# Designing a minibinder against archaeal ribosomal protein uS4

The target is the small ribosomal subunit protein uS4 from Archaea.

Target sequence: MGLVRKQRRKYETPNHPWQAQRIEEERKIIEEYGLTNKKQIWKNASILRNFRKQAREITKLRGEKKDSNSKILIQKLNRLNLVKTGSKLSDILNLQLRDVLERRLQTVVYKKNLSNSIKQARQFILHKKISVNGKIISSPSYLINEKDKIEYKNGFSPVLTTVVESKTKNTDEVEVKENLSVKSTETPEVAK

Starting binder sequence: GDDDDDEEEFDRLFEEFWDALDNGEDDEEIEELFERFVAHFADDDDDDEKEFLRTIFRIFFRS

Folding the sequences together gives this model.
Amino acid sequence: MGLVRKQRRKYETPNHPWQAQRIEEERKIIEEYGLTNKKQIWKNASILRNFRKQAREITKLRGEKKDSNSKILIQKLNRLNLVKTGSKLSDILNLQLRDVLERRLQTVVYKKNLSNSIKQARQFILHKKISVNGKIISSPSYLINEKDKIEYKNGFSPVLTTVVESKTKNTDEVEVKENLSVKSTETPEVAK
Amino acid sequence: GDDDDDEEEFDRLFEEFWDALDNGEDDEEIEELFERFVAHFADDDDDDEKEFLRTIFRIFFRS
């Protein structure tokens, strides 16, 4: 029967799209990684789900065909910086959405303390203040591996608020009364 | 909601890319399907996301 496929499986997944827990988790991811919208979440999740599906299909194969298809898939994911050279199918099956998001240039800039916030990291990148291996990269979604060298553009030296002030001077005086007078000065760049 | 429908459609279309590749469909058909995919899902005026999707396409489907 060459057939019109019925697509009636949707209501068989009751603990996924409609739970308030999922909606709240997506908001946390957007805020944590500085994403522009939730579509980036489900786009990346869908792509990753397909990669894992391909890995599962290869696991069902035997012999030389399994080895050949494994090598090809691993090489493609290695070119995307999602797995290392010499990885196995099990490494692909264990990939998580957060693993992809952690490799975004925006995320790495923030986590390497090149910016005070994930939003600031995005702004630095978009304004061409960040270089990767000596080249200016202006794409927050650019995928970084562990060997990439990320630096400020020559002549850019932002003042990061957390480095000096919060470290040690509190032991000298009564910090209680300084809470009122030490106003975090301004976040004038927040307007973007 | 609308977002769930978009997520399901994205999954379906990405599966179509994979099926086309496995069936040995010619590169022109695969590229045409990909361009429709990008046009459909990258309506956010987000050039960064367009380039991300194109990078995946070039690497993954250009074996």

Every structure and binding outcome here comes from computation rather than experiment.

## Candidate 1

When the binder is modeled with leucine in place of Phe10, arginine in place of Asp48 and alanine in place of Phe52, the complex is destabilized. Neither the starting binder nor this candidate has a reliable position on the target, so contacts cannot explain the difference. The start remains the parent sequence.

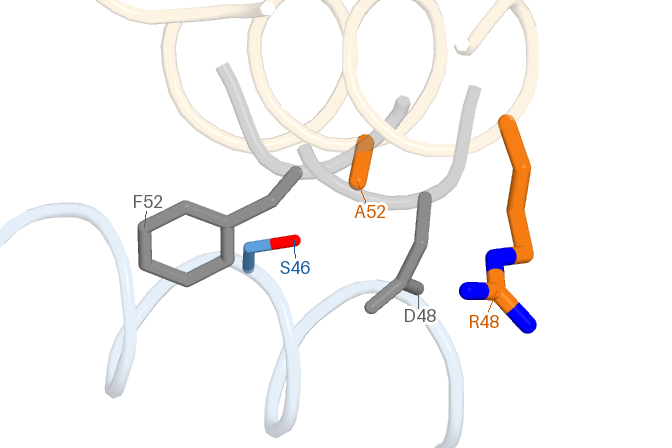
Arginine in place of Asp48 and alanine in place of Phe52 near target Ser46, with the old binder laid onto the new pose (old side chains gray, new ones orange, target residues blue). The close-ups each come from a single predicted structure, whose polar contacts are dashed; the text goes by what most predictions agree on, which may be fewer bonds.

## Candidate 2

Trying asparagine in place of Asp4, glutamine in place of Glu7 and serine in place of Glu15 makes binding drop, per the model. Each change removes a negative charge from the binder's first helix, but the placement is still too uncertain to say why it fares worse.

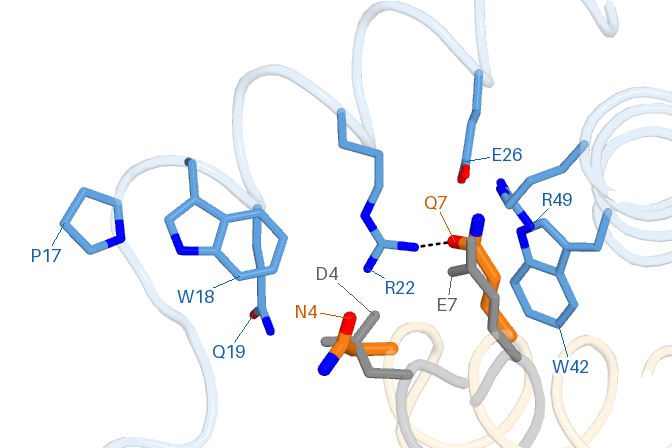
Glutamine in place of Glu7 and asparagine in place of Asp4, with target residues including Gln19, Arg22, Trp42 and Arg49.

## Candidate 3

Predicted binding with phenylalanine in place of Gly1, isoleucine in place of Phe14 and aspartate in place of Phe60 worsens. The binder gives up aromatic rings in its first and third helices, and again there are no trustworthy contacts to interpret.

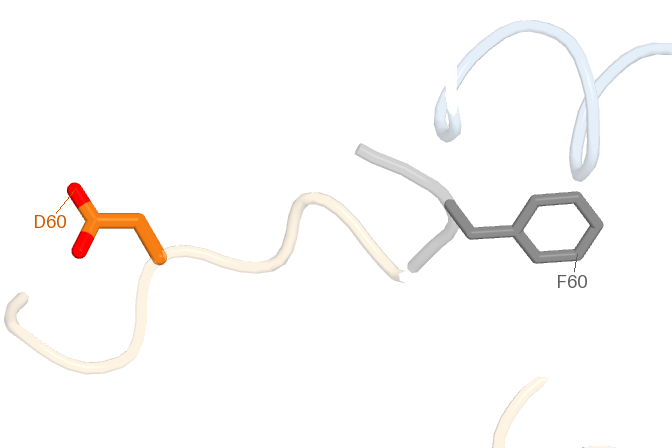
Aspartate in place of Phe60, with the old binder laid onto the new pose and no target residue near enough to draw.

## Candidate 4

If the binder takes glutamate in place of Asp4, glutamate in place of Asp11 and methionine in place of Trp18, its complex is predicted to form far more readily. A well-defined binding position now appears. Binder Glu11 lies against target Ser46 and forms a salt bridge with target Arg49, while binder Met18 rests on target Asn50. Binder Glu4 only grazes target Gln19.

Glutamate reaches farther than aspartate and favors a helix more, and flexible methionine may fit where a rigid indole does not. Since the changes come together, none can claim the gain alone. All are carried forward in the new parent sequence.

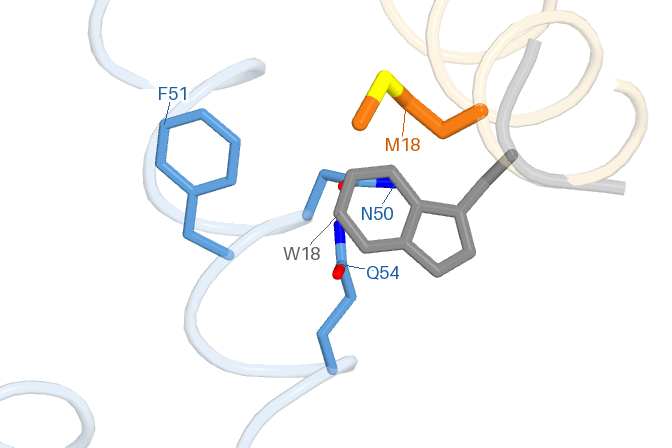
Methionine in place of Trp18, beside target Asn50, Phe51 and Gln54.

## Candidate 5

As for asparagine in place of Glu15, leucine in place of Phe52 and glutamine in place of Thr55, the binder ends up binding better in the model. Its position 15 trades a salt bridge with target Lys53 for a hydrogen bond to target Asn50. Binder Leu52 nestles against target Ile47 and Leu143, which the phenylalanine only brushed. Binder Gln55 reaches beyond threonine's slight contact with target Leu80, packing against Leu80 and Tyr142 and hydrogen bonding to the backbone of Leu143.

Binder Asp48 also rearranges, gaining a salt bridge with target Arg122. A closer fit of the third helix plausibly contributes to the gain, and this candidate becomes the parent sequence.

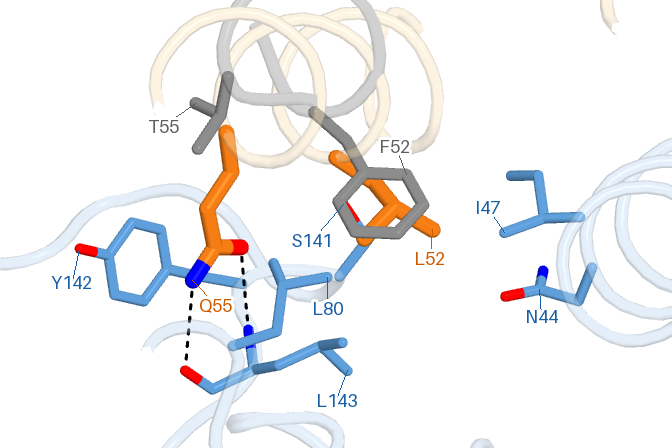
Leucine in place of Phe52 and glutamine in place of Thr55, near target Ile47, Leu80, Tyr142 and Leu143.

## Candidate 6

When histidine in place of Glu7 and glutamine in place of Asp48 are modeled, the complex is greatly destabilized. Binder His7 still touches target Arg22 and Trp42, but the salt bridge to Arg22 is gone. Binder Asp48 pairs with target Arg104 and Arg122, whereas glutamine merely skims target Ile137 to Ser139. The whole binder shifts, probably because these arginines need a negative partner that neither replacement offers.

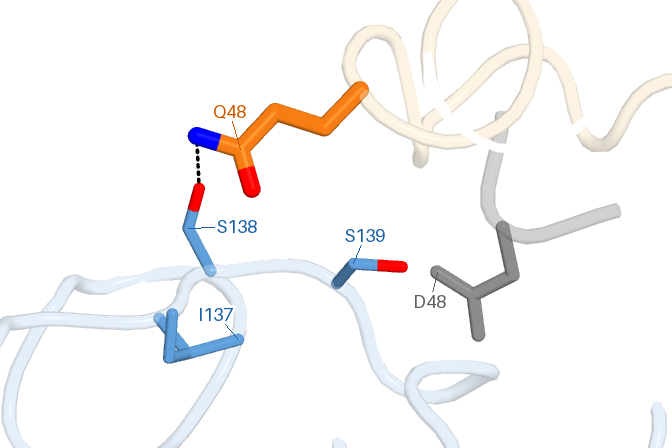
Glutamine in place of Asp48 near target Ile137, Ser138 and Ser139, with the old binder laid onto the new pose.

## Candidate 7

Trying leucine in place of Phe14, glycine in place of Glu49 and methionine in place of Phe60 makes binding drop sharply, per the model. Binder Glu49 hydrogen bonds to target Gln40 and Asn44 and pairs with target Arg104, and glycine has no side chain to do any of this. Binder Met60 keeps target Phe51 and Lys76 but loses Leu73 and Leu77. Binder Leu14 stays on target Ile47, exchanging Asn50 for Ser46. Both polar and hydrophobic losses may contribute.

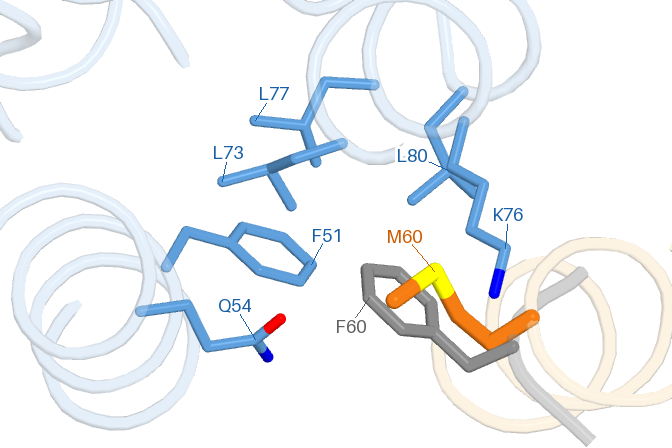
Methionine in place of Phe60, among target Phe51, Leu73, Lys76, Leu77 and Leu80.

## Candidate 8

Predicted binding with glutamine in place of Asn15 and alanine in place of Asp48 worsens greatly. The longer amide at binder position 15 loses the hydrogen bond to target Asn50. Alanine cannot pair with target Arg104 or Arg122, and the binder shifts until this residue only grazes target Arg52. As in candidate 6, movement accompanies the loss of Asp48, suggesting that it helps anchor the binder's loop.

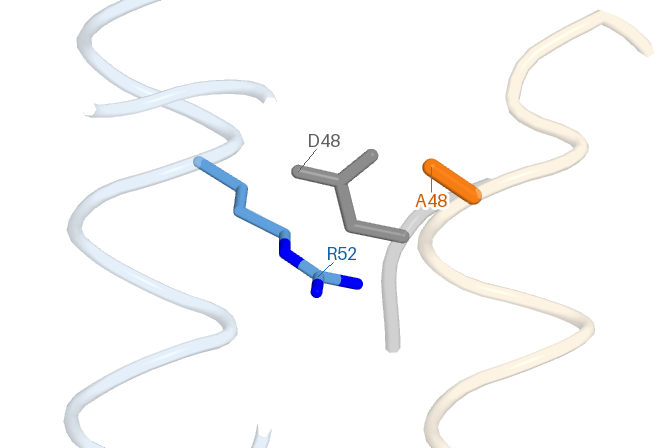
Alanine in place of Asp48 near target Arg52, with the old binder laid onto the new pose.

## Candidate 9

If the binder takes aspartate in place of Glu51 and serine in place of Arg62, its complex is predicted to form more readily. The local contacts do little to explain this: binder position 51 lies against target Ser139 either way, and position 62 makes no lasting contact. Elsewhere, binder Asp47 gains a salt bridge with target Lys43, while binder Asp48 and Phe60 lose target Gln40 and Leu77, respectively. Removing an arginine may suit this positively charged surface. Both changes enter the parent sequence.

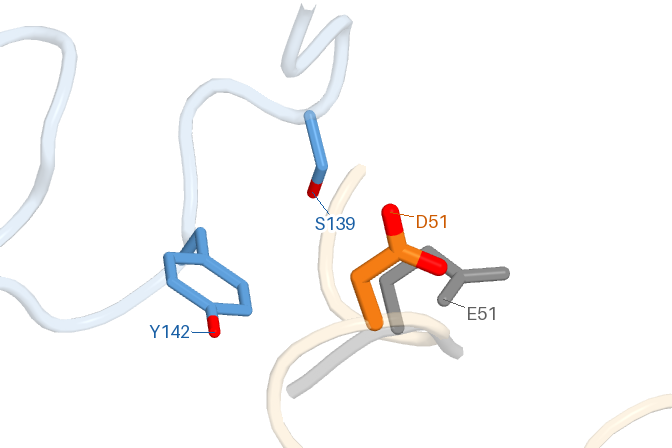
Aspartate in place of Glu51, beside target Ser139 and Tyr142.

## Candidate 10

As for phenylalanine in place of Glu7 and methionine in place of Phe60, the binder ends up binding far worse in the model. Its new ring touches target Trp42 but cannot form a salt bridge with Arg22. Binder Met60 loses target Leu73, although it gains Leu80 and a backbone hydrogen bond to Lys76. The new contacts apparently do not make up for what is lost.

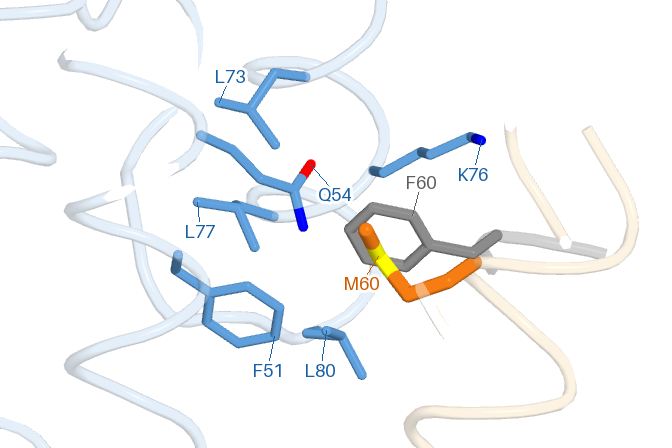
Methionine in place of Phe60, with target Phe51, Leu73, Lys76 and Leu80.

## Candidate 11

When serine in place of Asp46 and methionine in place of Ile56 are modeled, the complex is greatly destabilized. Binder Met56 keeps isoleucine's partners, target Ile47, Phe51 and Leu80. The visible damage centers on the binder's loop: Ser46 loses the backbone hydrogen bonds to target Thr36 and Asn37, and nearby salt bridges to target Lys43 and Arg104 disappear. A side chain can influence backbone bonds by setting a loop's shape, which may be aspartate's role here.

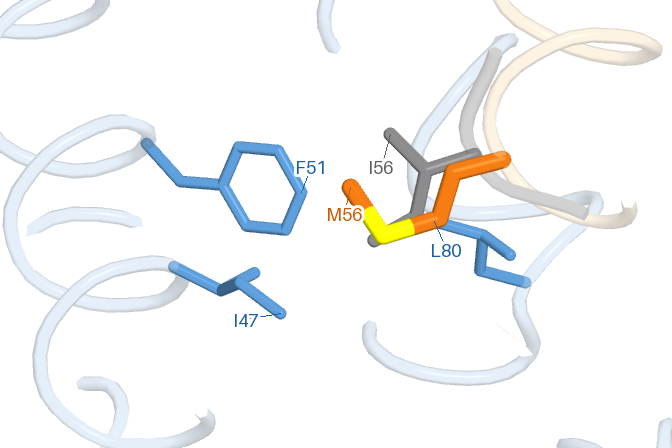
Methionine in place of Ile56, against target Ile47, Phe51 and Leu80.

## Candidate 12

Trying phenylalanine in place of Glu7, arginine in place of Ala42 and proline in place of Ser63 makes binding drop steeply, per the model. Binder Phe7 lies against target Trp42 and Ser46, again without the salt bridge to Arg22. Binder Arg42 and Pro63 lose their predecessors' faint contacts with target Lys43 and Lys76, and binder Asp46 lets go of target Thr36. New salt bridges to target Lys39 and Lys43 do not seem to compensate.

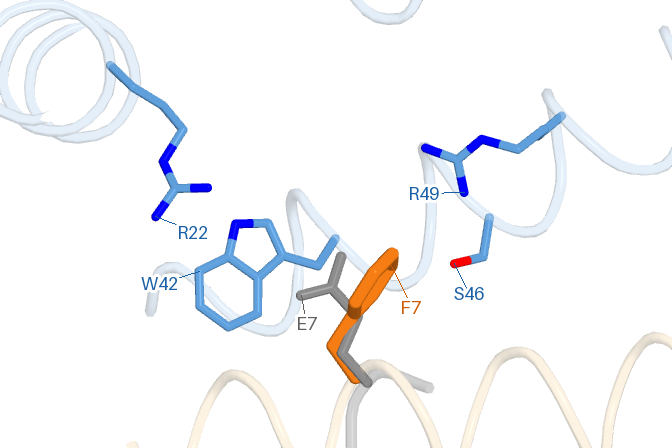
Phenylalanine in place of Glu7, near target Arg22, Trp42, Ser46 and Arg49.

## Candidate 13

Predicted binding with glycine in place of Glu49, valine in place of Ile59 and proline in place of Ser63 worsens greatly. Binder Val59 keeps target Lys76, Arg79 and Leu80, and position 63 remains marginal. Glycine again erases the bonds to target Gln40, Asn44 and Arg104, making it the likeliest cause. It may also loosen the start of the binder's third helix, since the adjoining loop loses contacts too.

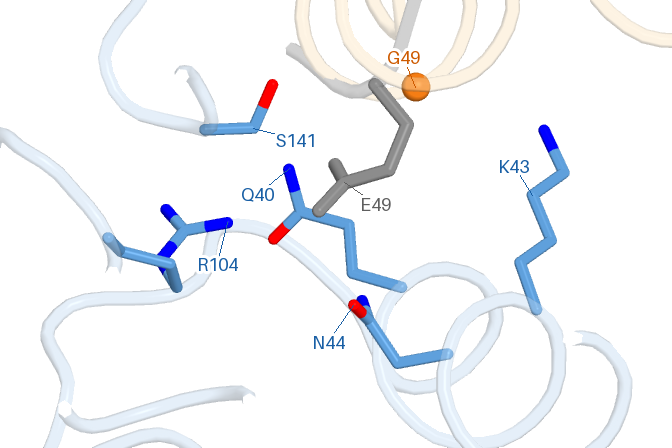
Glycine in place of Glu49, with target Gln40, Lys43, Asn44, Arg104 and Ser141.

## Candidate 14

If the binder takes histidine in place of Asp45, serine in place of Asp51 and alanine in place of Leu52, its complex is predicted to form far less readily. The model can no longer place it reliably. In the parent sequence, Asp45 brushes target Arg122, Asp51 touches target Ser139, and Leu52 fits against target Ile47 and Leu143. Alanine is probably too short for that hydrophobic site, though the lost charges may matter too.

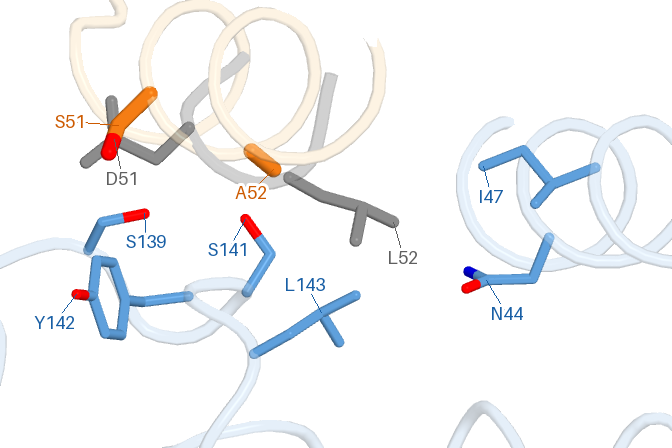
Alanine in place of Leu52 and serine in place of Asp51, near target Ile47, Ser139 and Leu143.

## Candidate 15

As for leucine in place of Phe41 and proline in place of Ser63, the binder ends up binding far worse in the model. Its backbone hydrogen bond from position 41 to target Lys43 disappears, as does the faint contact of position 63 with target Lys76. The binder shifts, and its loop loses bonds to target Thr36 and Lys43. The phenylalanine may help hold the backbone in position, but an effect of proline cannot be excluded.

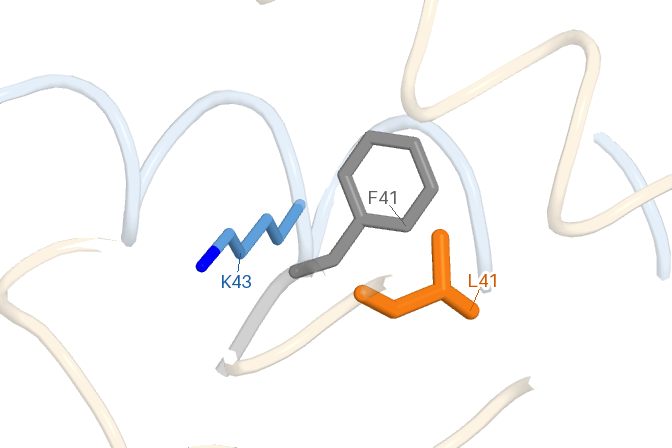
Leucine in place of Phe41, beside target Lys43.

## Candidate 16

When histidine in place of Asp48, tyrosine in place of Glu49 and histidine in place of Leu52 are modeled, the complex is greatly destabilized. No dependable binding position remains. The changes remove the binder's partners for target Arg122 and Arg104 and put a polar ring where leucine met target Ile47 and Leu143. Both charge and shape are probably mismatched.

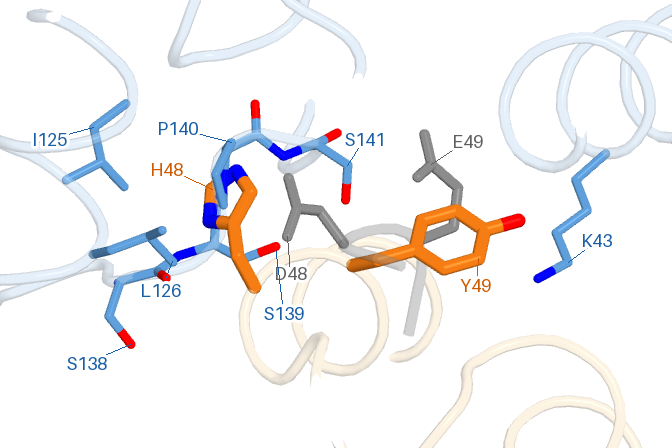
Histidine in place of Asp48 and tyrosine in place of Glu49, laid onto the parent sequence's pose near target Lys43, Leu126, Pro140 and Ser141.

## Candidate 17

Trying tyrosine in place of each of Asp46, Asp47 and Ile59 makes binding drop sharply, per the model. Once more the binder's placement becomes uncertain. In the parent sequence, the aspartates engage target Thr36, Asn37 and Lys43, while Ile59 lies against target Lys76, Arg79 and Leu80. Bulky neutral rings may crowd these sites, and they cannot replace the salt bridge to Lys43.

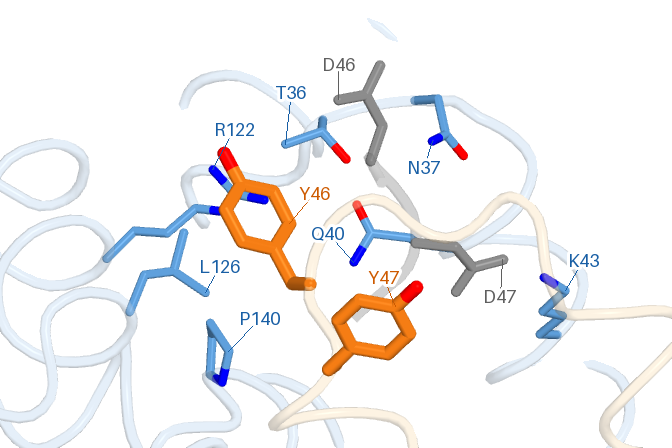
Tyrosines in place of Asp46 and Asp47, laid onto the parent sequence's pose near target Thr36, Asn37, Lys43 and Arg122.

## Candidate 18

Predicted binding with arginine in place of Glu7 and leucine in place of Asp44 worsens greatly. Binder Arg7 keeps the contact with target Trp42 but puts a positive charge beside target Arg22, likely turning attraction into repulsion. Binder Leu44 only grazes target Lys39, where aspartate had no lasting contact, and binder Asp46 loses target Thr36.

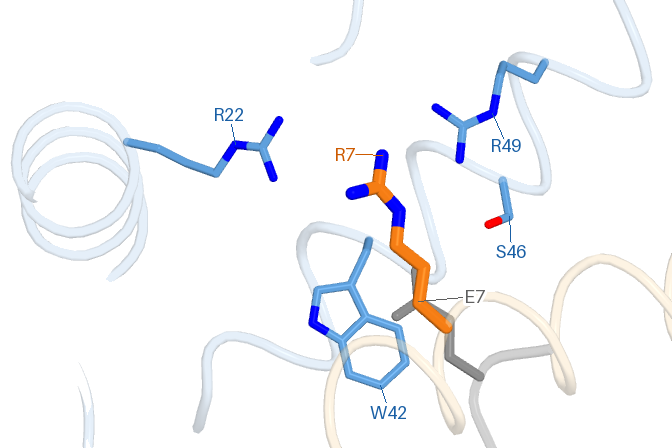
Arginine in place of Glu7, near target Arg22, Trp42, Ser46 and Arg49.

## What the predictions favor

The best design is candidate 9, which accumulates the changes of candidates 4, 5 and 9. It is predicted to bind far better than the start, with a confidently modeled interface.

Final binder sequence: GDDEDDEEEFERLFNEFMDALDNGEDDEEIEELFERFVAHFADDDDDDEKDLLRQIFRIFFSS

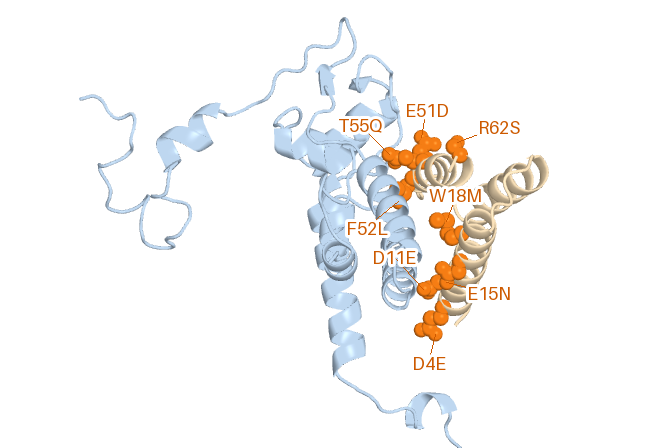
The whole final complex, with the target pale blue, the binder pale orange and side chains that differ from the start as orange spheres.

Every candidate combines changes, so preferences at single positions are inferences. The predictions favor acidic side chains facing the target's basic ones. On the binder's first helix, Asp3, Glu7 and Glu11 meet target Lys38, Arg22 and Arg49. In its loop and the start of its third helix, Asp47, Asp48 and Glu49 meet target Lys43, Arg122 and Arg104.

They also favor well-fitted hydrophobic side chains. Binder Phe10 lies against target Trp42, and binder Phe14, Leu52, Leu53 and Ile56 gather around target Ile47. Binder Ile56, Ile59 and Phe60 together cover target Phe51, Leu73 and Leu80. At the margins, binder Asn15 and Met18 meet target Asn50, binder Gln55 reaches target Tyr142, and the backbones of binder Phe41 and Asp46 bond to the target.

The predictions argue against removing the negative charge at binder position 7, 48 or 49, putting bulky rings into the acidic loop, making position 52 tiny or polar, and giving up phenylalanine at position 41 or 60.